The target is a DUF2007 domain-containing protein from Bacteroidaceae.

Target sequence: MEENVFESLVEVFRGNLWEAELIKGLLESAGVESMIKDETLSAVTSPYANMGGNVLVLVNKEEEVYAKEVVARRSV

Starting nanobody, numbered sequentially along the chain: QVQLVESGGGLVQAEGSLRLSCLVSGDISGVSWMGWYRQAPGKQREFVARILSSGGTFYADSVRGRFTISKDNSKKTLYLQMGSLQPEDTAVYYCRLKLSRSYWGQGTQVTVSS

Predicted complex (target, then binder):
Amino acid sequence: MEENVFESLVEVFRGNLWEAELIKGLLESAGVESMIKDETLSAVTSPYANMGGNVLVLVNKEEEVYAKEVVARRSV
Amino acid sequence: QVQLVESGGGLVQAEGSLRLSCLVSGDISGVSWMGWYRQAPGKQREFVARILSSGGTFYADSVRGRFTISKDNSKKTLYLQMGSLQPEDTAVYYCRLKLSRSYWGQGTQVTVSS
């Protein structure tokens, strides 16, 4: 192991699975590693919840500011 | 195995310029990207700039237009040209190389006085 691996992951986007995959693709194209976290437990236990509507995109904290800039500009 | 050594830091007046260098040693076949990060006192380390193996470049908004990342593959060296420096740019600057995992240099101090 090459480093202290105490990573801090932070949410930079939340939406349905399709939106989350688009955001992940944008971040990866800019070299930002990201993780999708499907909070299915919350969606499954909520009657009438929109399936796939609670999916997070997470990044390492050191990328947070930049990742949020990328997310904010995606509508352009 | 892979080692990164930064140089070029120092003390500079506001509006000044510096060029940072990062010398890479070891086998870097398959590198995905190289980049610069910085950490100011009491703050978290943050992204500054990245250059992909394909040549694409990306910058944090706080440095866009003032900093330029580049590389020289023959010298295995990554550069960060920093212009229009401000006191807020004061930090330790780290070179980072992404292969199967990340490798980091030990950092070089940049201090911008007003």

Everything said here about structures and binding is computed rather than measured.

## Mutant 1

With R50->I, Y59->F and R96->I, predicted binding suffers badly. In the starting binder, R50 in CDR2 hydrogen-bonds to the backbone of target A30 and forms a salt bridge with target E63, while R96 in CDR3 pairs with target E62 and E63. Binder Y59 only grazes target Y66. The mutant has no reliable pose, plausibly because isoleucine cannot replace either arginine's charge.

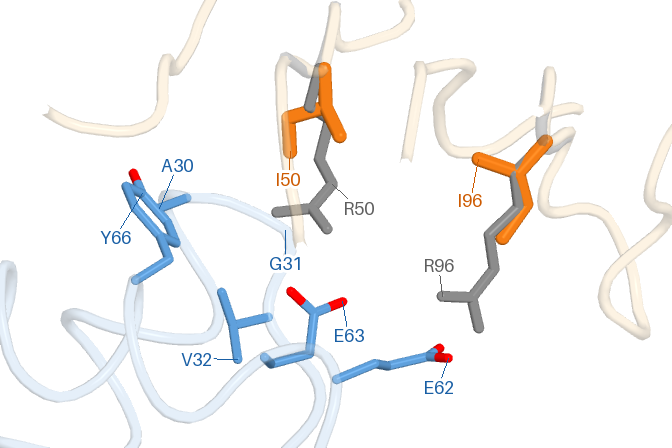
R50->I and R96->I overlaid on the earlier pose near target A30, E62 and E63, with old side chains gray, new ones orange and target residues blue. These views use one predicted model apiece and draw its polar contacts as dashes; the discussion ignores those that don't recur across predictions.

## Mutant 2

The S102->K complex is predicted to bind far less tightly than the working design, which is still the starting one. S102 in CDR3 only brushes target E3. A lysine seems a natural partner for that acid, yet the model cannot place this mutant with confidence, and the contacts don't explain why.

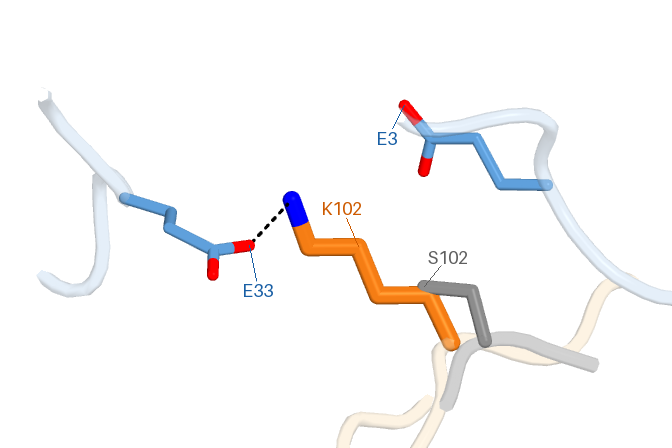
S102->K beside target E3 and E33.

## Mutant 3

Introducing W33->E, R50->Y, F58->M and R101->Q sharply lowers predicted affinity. Besides R50, this replaces CDR1's W33, which hydrogen-bonds to the backbone of target G31, and CDR2's F58, which rests against target A30. Binder R101 hardly reaches target M1. No dependable pose emerges, perhaps because the edits disturb the hold on A30 and G31 while making the binder more negative against an acidic surface.

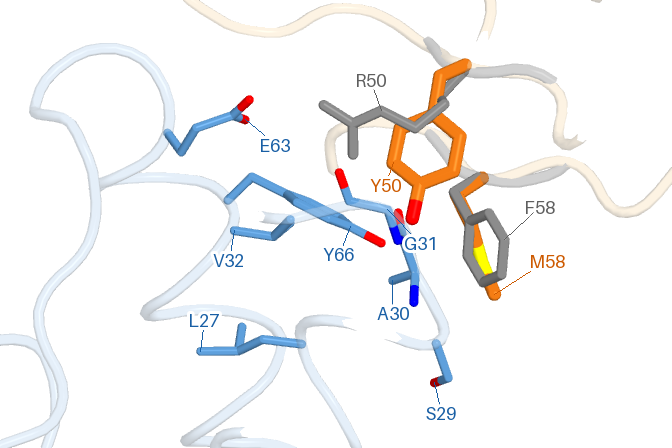
R50->Y and F58->M overlaid on the earlier pose around target A30, G31 and E63.

## Mutant 4

For R50->S, K98->P and S102->R, modelled binding suffers heavily. Serine is too short to stand in for R50, and proline gives up the salt bridge from CDR3's K98 to target E33. The pose becomes uncertain, so there is no sign that the new arginine compensates.

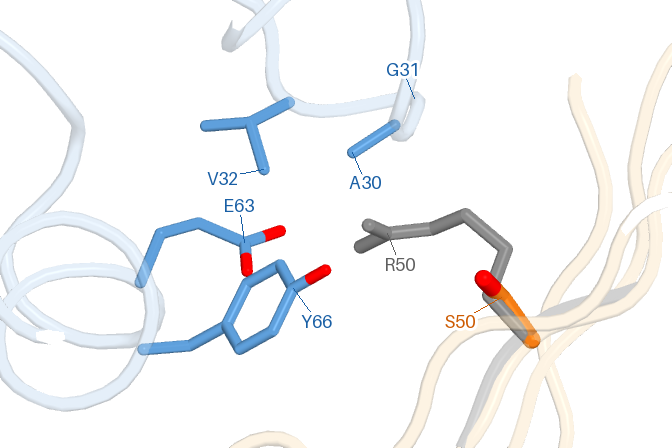
R50->S overlaid on the earlier pose near target A30, G31 and E63.

## Mutant 5

The W33->L, R50->T and L52->N variant is expected to bind much less tightly than the working design, with no settled pose. Binder L52 only skims target S29 and G31, so the other edits are likelier culprits. Leucine lacks tryptophan's hydrogen-bond donor, and threonine lacks arginine's reach and charge.

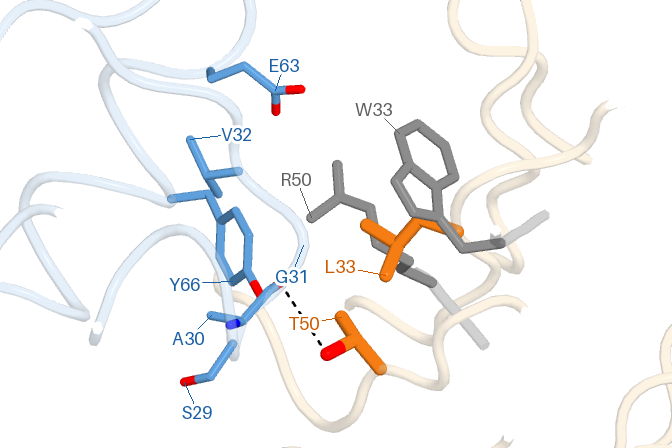
R50->T and W33->L near target A30, G31 and E63.

## Mutant 6

Introducing T57->I raises predicted affinity, and this becomes the working design. Neither residue at this CDR2 position makes lasting contact with the target, so the contacts don't explain the gain. An indirect effect on the loop that presents F58 is possible.

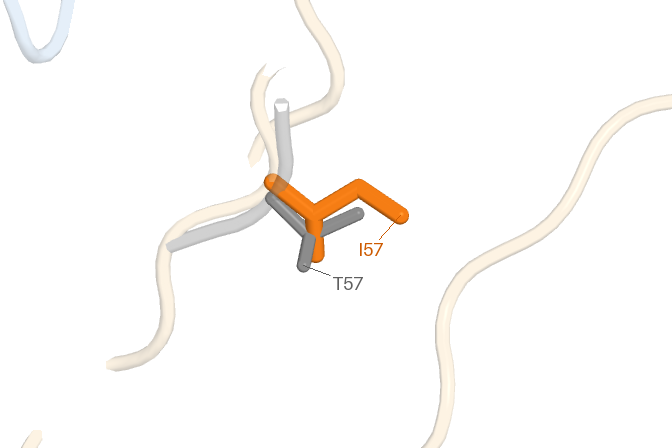
T57->I, with no target residue close enough to draw.

## Mutant 7

With G30->S, V31->I, S32->K and I57->T, predicted binding drops steeply and the pose is unresolved. None of the replaced residues holds the target. Undoing the previous gain or reshaping CDR1 next to binder W33 could matter, but the effects can't be separated.

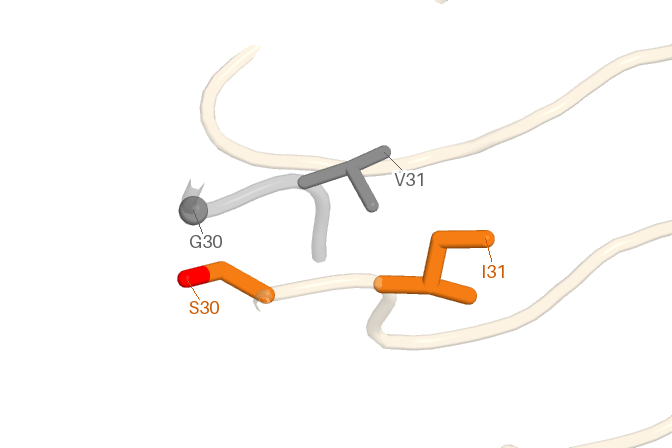
G30->S and V31->I, with no target residue in range.

## Mutant 8

The complex with W33->Q, F58->S, R96->N and K98->R is modelled as far weaker than the working design. The binder loses the aromatic rings facing target A30 and G31, plus the charge that pairs with target E62 and E63. Those losses probably explain the lack of a credible pose better than K98->R, which keeps its charge.

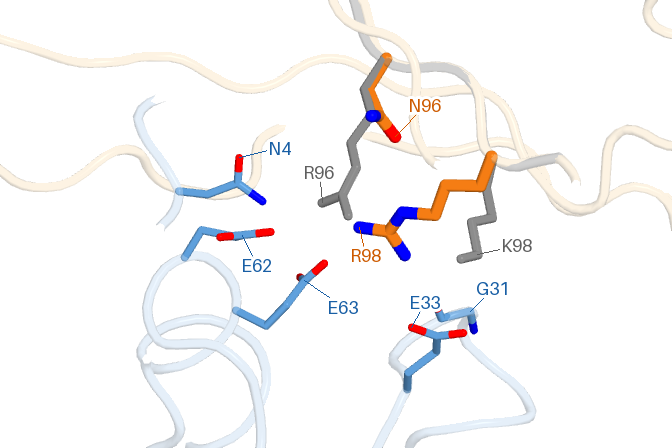
K98->R and R96->N overlaid on the earlier pose near target E33, E62 and E63.

## Mutant 9

Introducing R50->S, L52->F, Y59->K and R96->G greatly reduces expected affinity. Binder L52 and Y59 make only glancing contacts, but both arginines serving target E62 and E63 are gone again. The model finds no convincing pose, suggesting that a lysine elsewhere in CDR2 is no substitute.

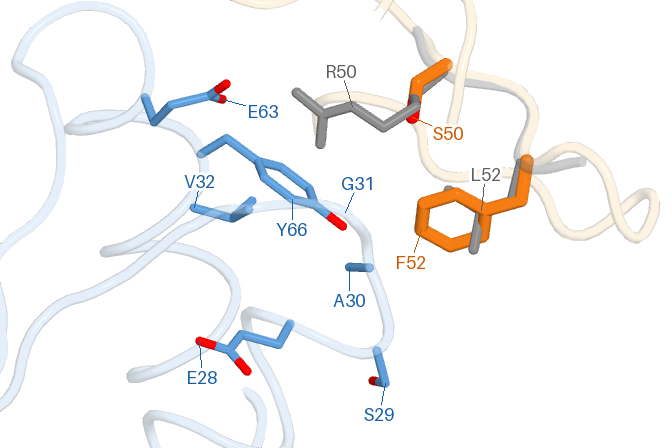
R50->S and L52->F overlaid on the earlier pose near target S29, A30, G31 and E63.

## Mutant 10

For K98->R, S102->K and Y103->F, predicted binding suffers, though less drastically. R98 keeps the salt bridge to target E33, and K102 adds bridges to target E33 and E62 where serine had no steady contact. F103 stays clear of the target, and binder R96 loses target E63. That loss may contribute, but extra salt bridges evidently don't guarantee a better prediction.

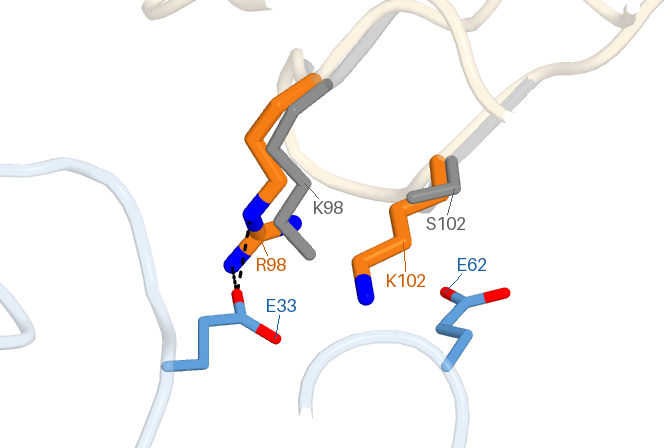
S102->K and K98->R with target E33 and E62.

## Mutant 11

The R50->K, L52->I, F58->Q and R96->M variant is predicted to bind far less tightly than the working design, and its placement is unreliable. Lysine retains R50's charge but lacks the broad guanidinium group that spans the target's A30 backbone and E63. With F58's ring and R96's charge also removed, this isn't a clean test of lysine.

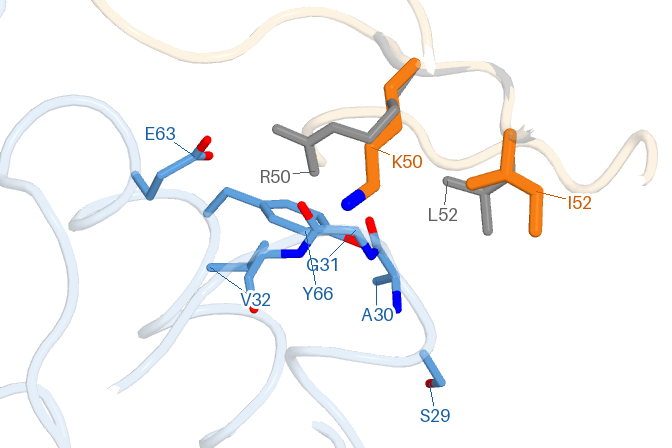
R50->K and L52->I overlaid on the earlier pose near target A30, G31 and E63.

## Mutant 12

Introducing Y59->F, K98->R and S102->K increases predicted affinity, and all three enter the working design. R98 still pairs with target E33 and now packs against target V5. K102 makes a backbone-to-backbone hydrogen bond with target E3, packs against target V5 and bonds to its backbone, and forms a salt bridge with target E62. Binder W33 gains a hydrogen bond to target E33, while binder R96 trades target E63 for E3.

F59 still only grazes target Y66. The likely benefit is CDR3 engaging the target's N-terminal segment. Since mutants 2 and 10 also carry K102, its value appears to depend on context.

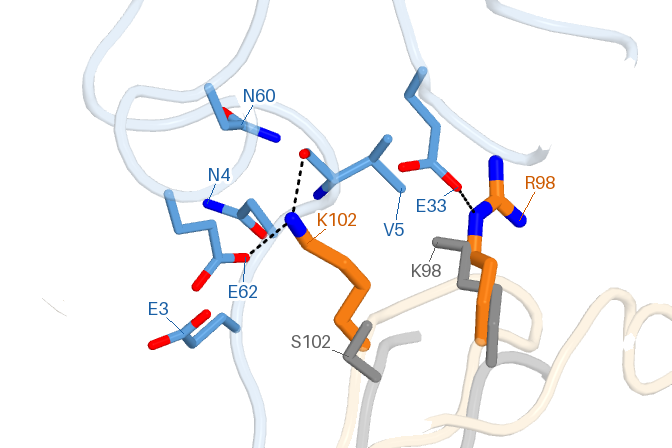
S102->K and K98->R among target E3, V5, E33 and E62.

## Mutant 13

With L52->V, R96->P, R101->W and K102->L, computed binding falls sharply and no trustworthy pose remains. In the working design, R101 now pairs with target E2 and hydrogen-bonds to target N4. Replacing it along with R96 and K102 strips much of CDR3's positive charge, probably a poor match for target E2, E3 and E62.

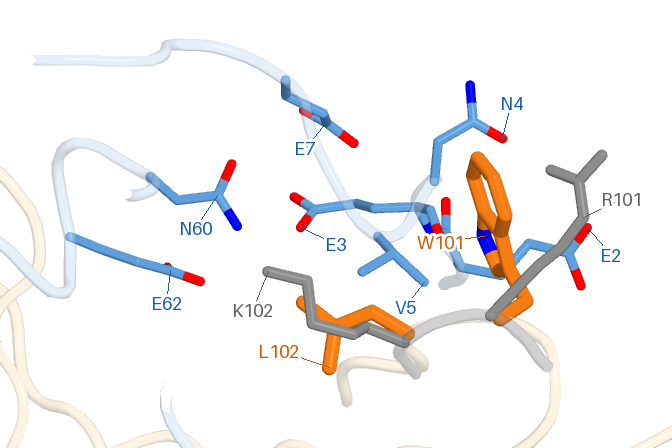
K102->L and R101->W overlaid on the earlier pose near target E2, E3, V5 and E62.

## Mutant 14

The complex with S32->K, G56->P, L99->S and Y103->F is expected to bind more tightly than the working design, and replaces it. The first three positions have no steady target contact, and F103 rests against target E2 as the tyrosine did. Nearby, binder R98 adds packing with target E33, R101 with target N4, and K102 gains a salt bridge to E33. The loops may sit better, though no single edit can take credit.

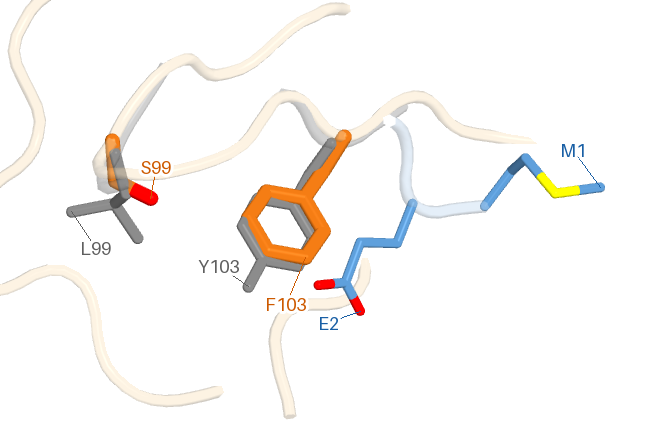
Y103->F and L99->S, with target M1 and E2.

## Mutant 15

Introducing R50->V, F58->L, R101->G and K102->R lowers modelled affinity severely, leaving the pose undetermined. Valine cannot make R50's polar contacts, leucine lacks the ring facing target A30, and glycine removes the side chain holding target E2 and N4. These losses could mask any effect of the conservative K102->R.

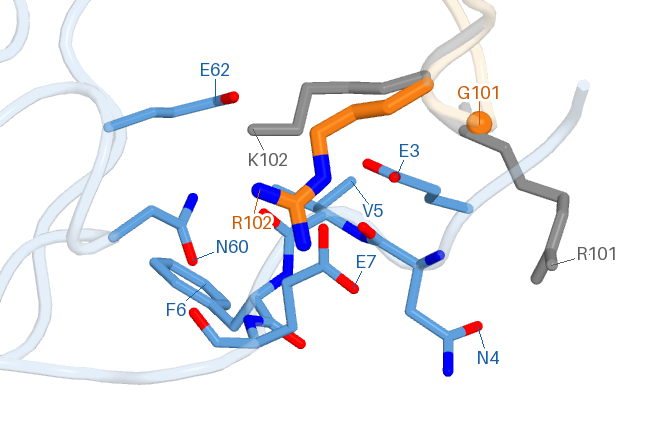
K102->R and R101->G overlaid on the earlier pose near target E3, N4, V5 and E62.

## Mutant 16

For G30->S, V31->A, F59->Y and R96->K, predicted binding improves, and all four are carried forward. K96 keeps the salt bridges to target E3 and E62, suggesting that charge matters more here than arginine's shape. The CDR1 edits make no steady contact, and the restored Y59 only skims target Y66. Binder K102 gains packing with target E3 but loses its bridge to E62, and binder W104 loses packing with E3. These shifts don't clearly explain the gain.

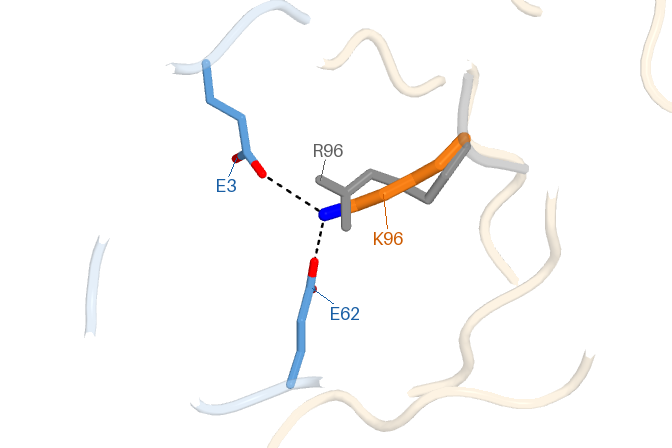
R96->K with target E3 and E62.

## Mutant 17

The S100->G variant is predicted to bind about as tightly as the working design, so the edit isn't kept. Either residue at this CDR3 position barely reaches target V5. Binder K102 regains its salt bridge to target E62, without evident benefit.

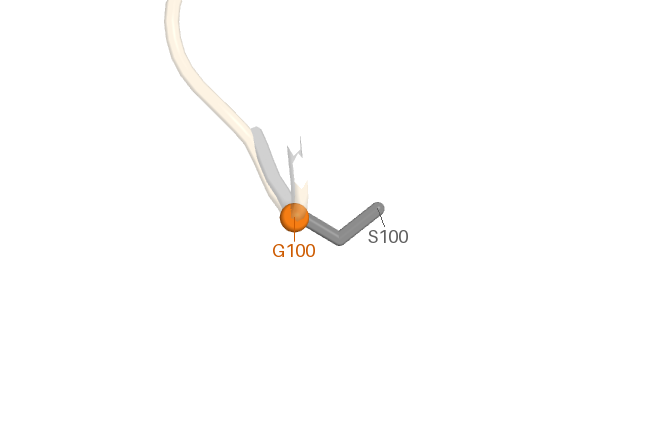
S100->G, with no target residue near enough to show.

## What this target wants

The best design is mutant 16, with a confidently modelled interface and much better predicted binding than the start.

Final sequence: QVQLVESGGGLVQAEGSLRLSCLVSGDISSAKWMGWYRQAPGKQREFVARILSSGPIFYADSVRGRFTISKDNSKKTLYLQMGSLQPEDTAVYYCKLRSSRKFWGQGTQVTVSS

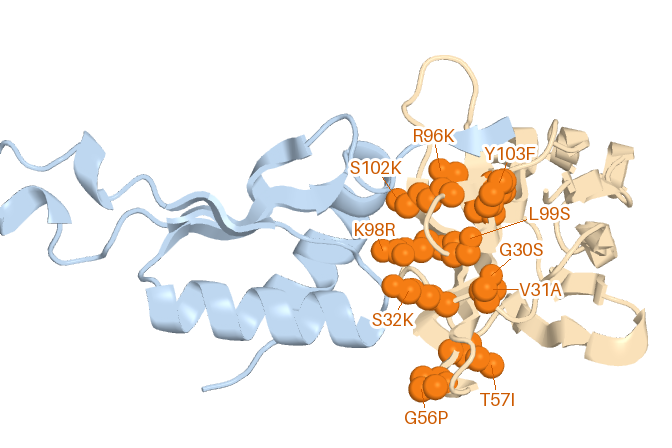
The whole final complex, with the target pale blue, the binder pale orange and side chains that differ from the start as orange spheres.

The predictions favor a basic CDR3 against the target's glutamates: K96 for E3 and E62, R98 and K102 for E33, and R101 for E2. Binder K102 and W104 also hydrogen-bond to the target's N-terminal backbone, with F103 packing alongside. Around target A30 and G31, they favor keeping aromatic W33 and F58 and an arginine at 50, which also reaches target E63.

The unedited framework carries much of the remaining interface. Binder Y37 hydrogen-bonds to target E63, R45 pairs with target E62, F47 lies against target Y66, and D61 pairs with target R73.

The predictions disfavor replacing R50, removing the positive charge at 96, or stripping the aromatic and basic contacts above, although those changes always came with other edits. They also argue against judging an edit by its salt bridges alone. Isoleucine at 57 is favored without any steady target contact, while lysine at 102 appears in improved designs only in certain combinations.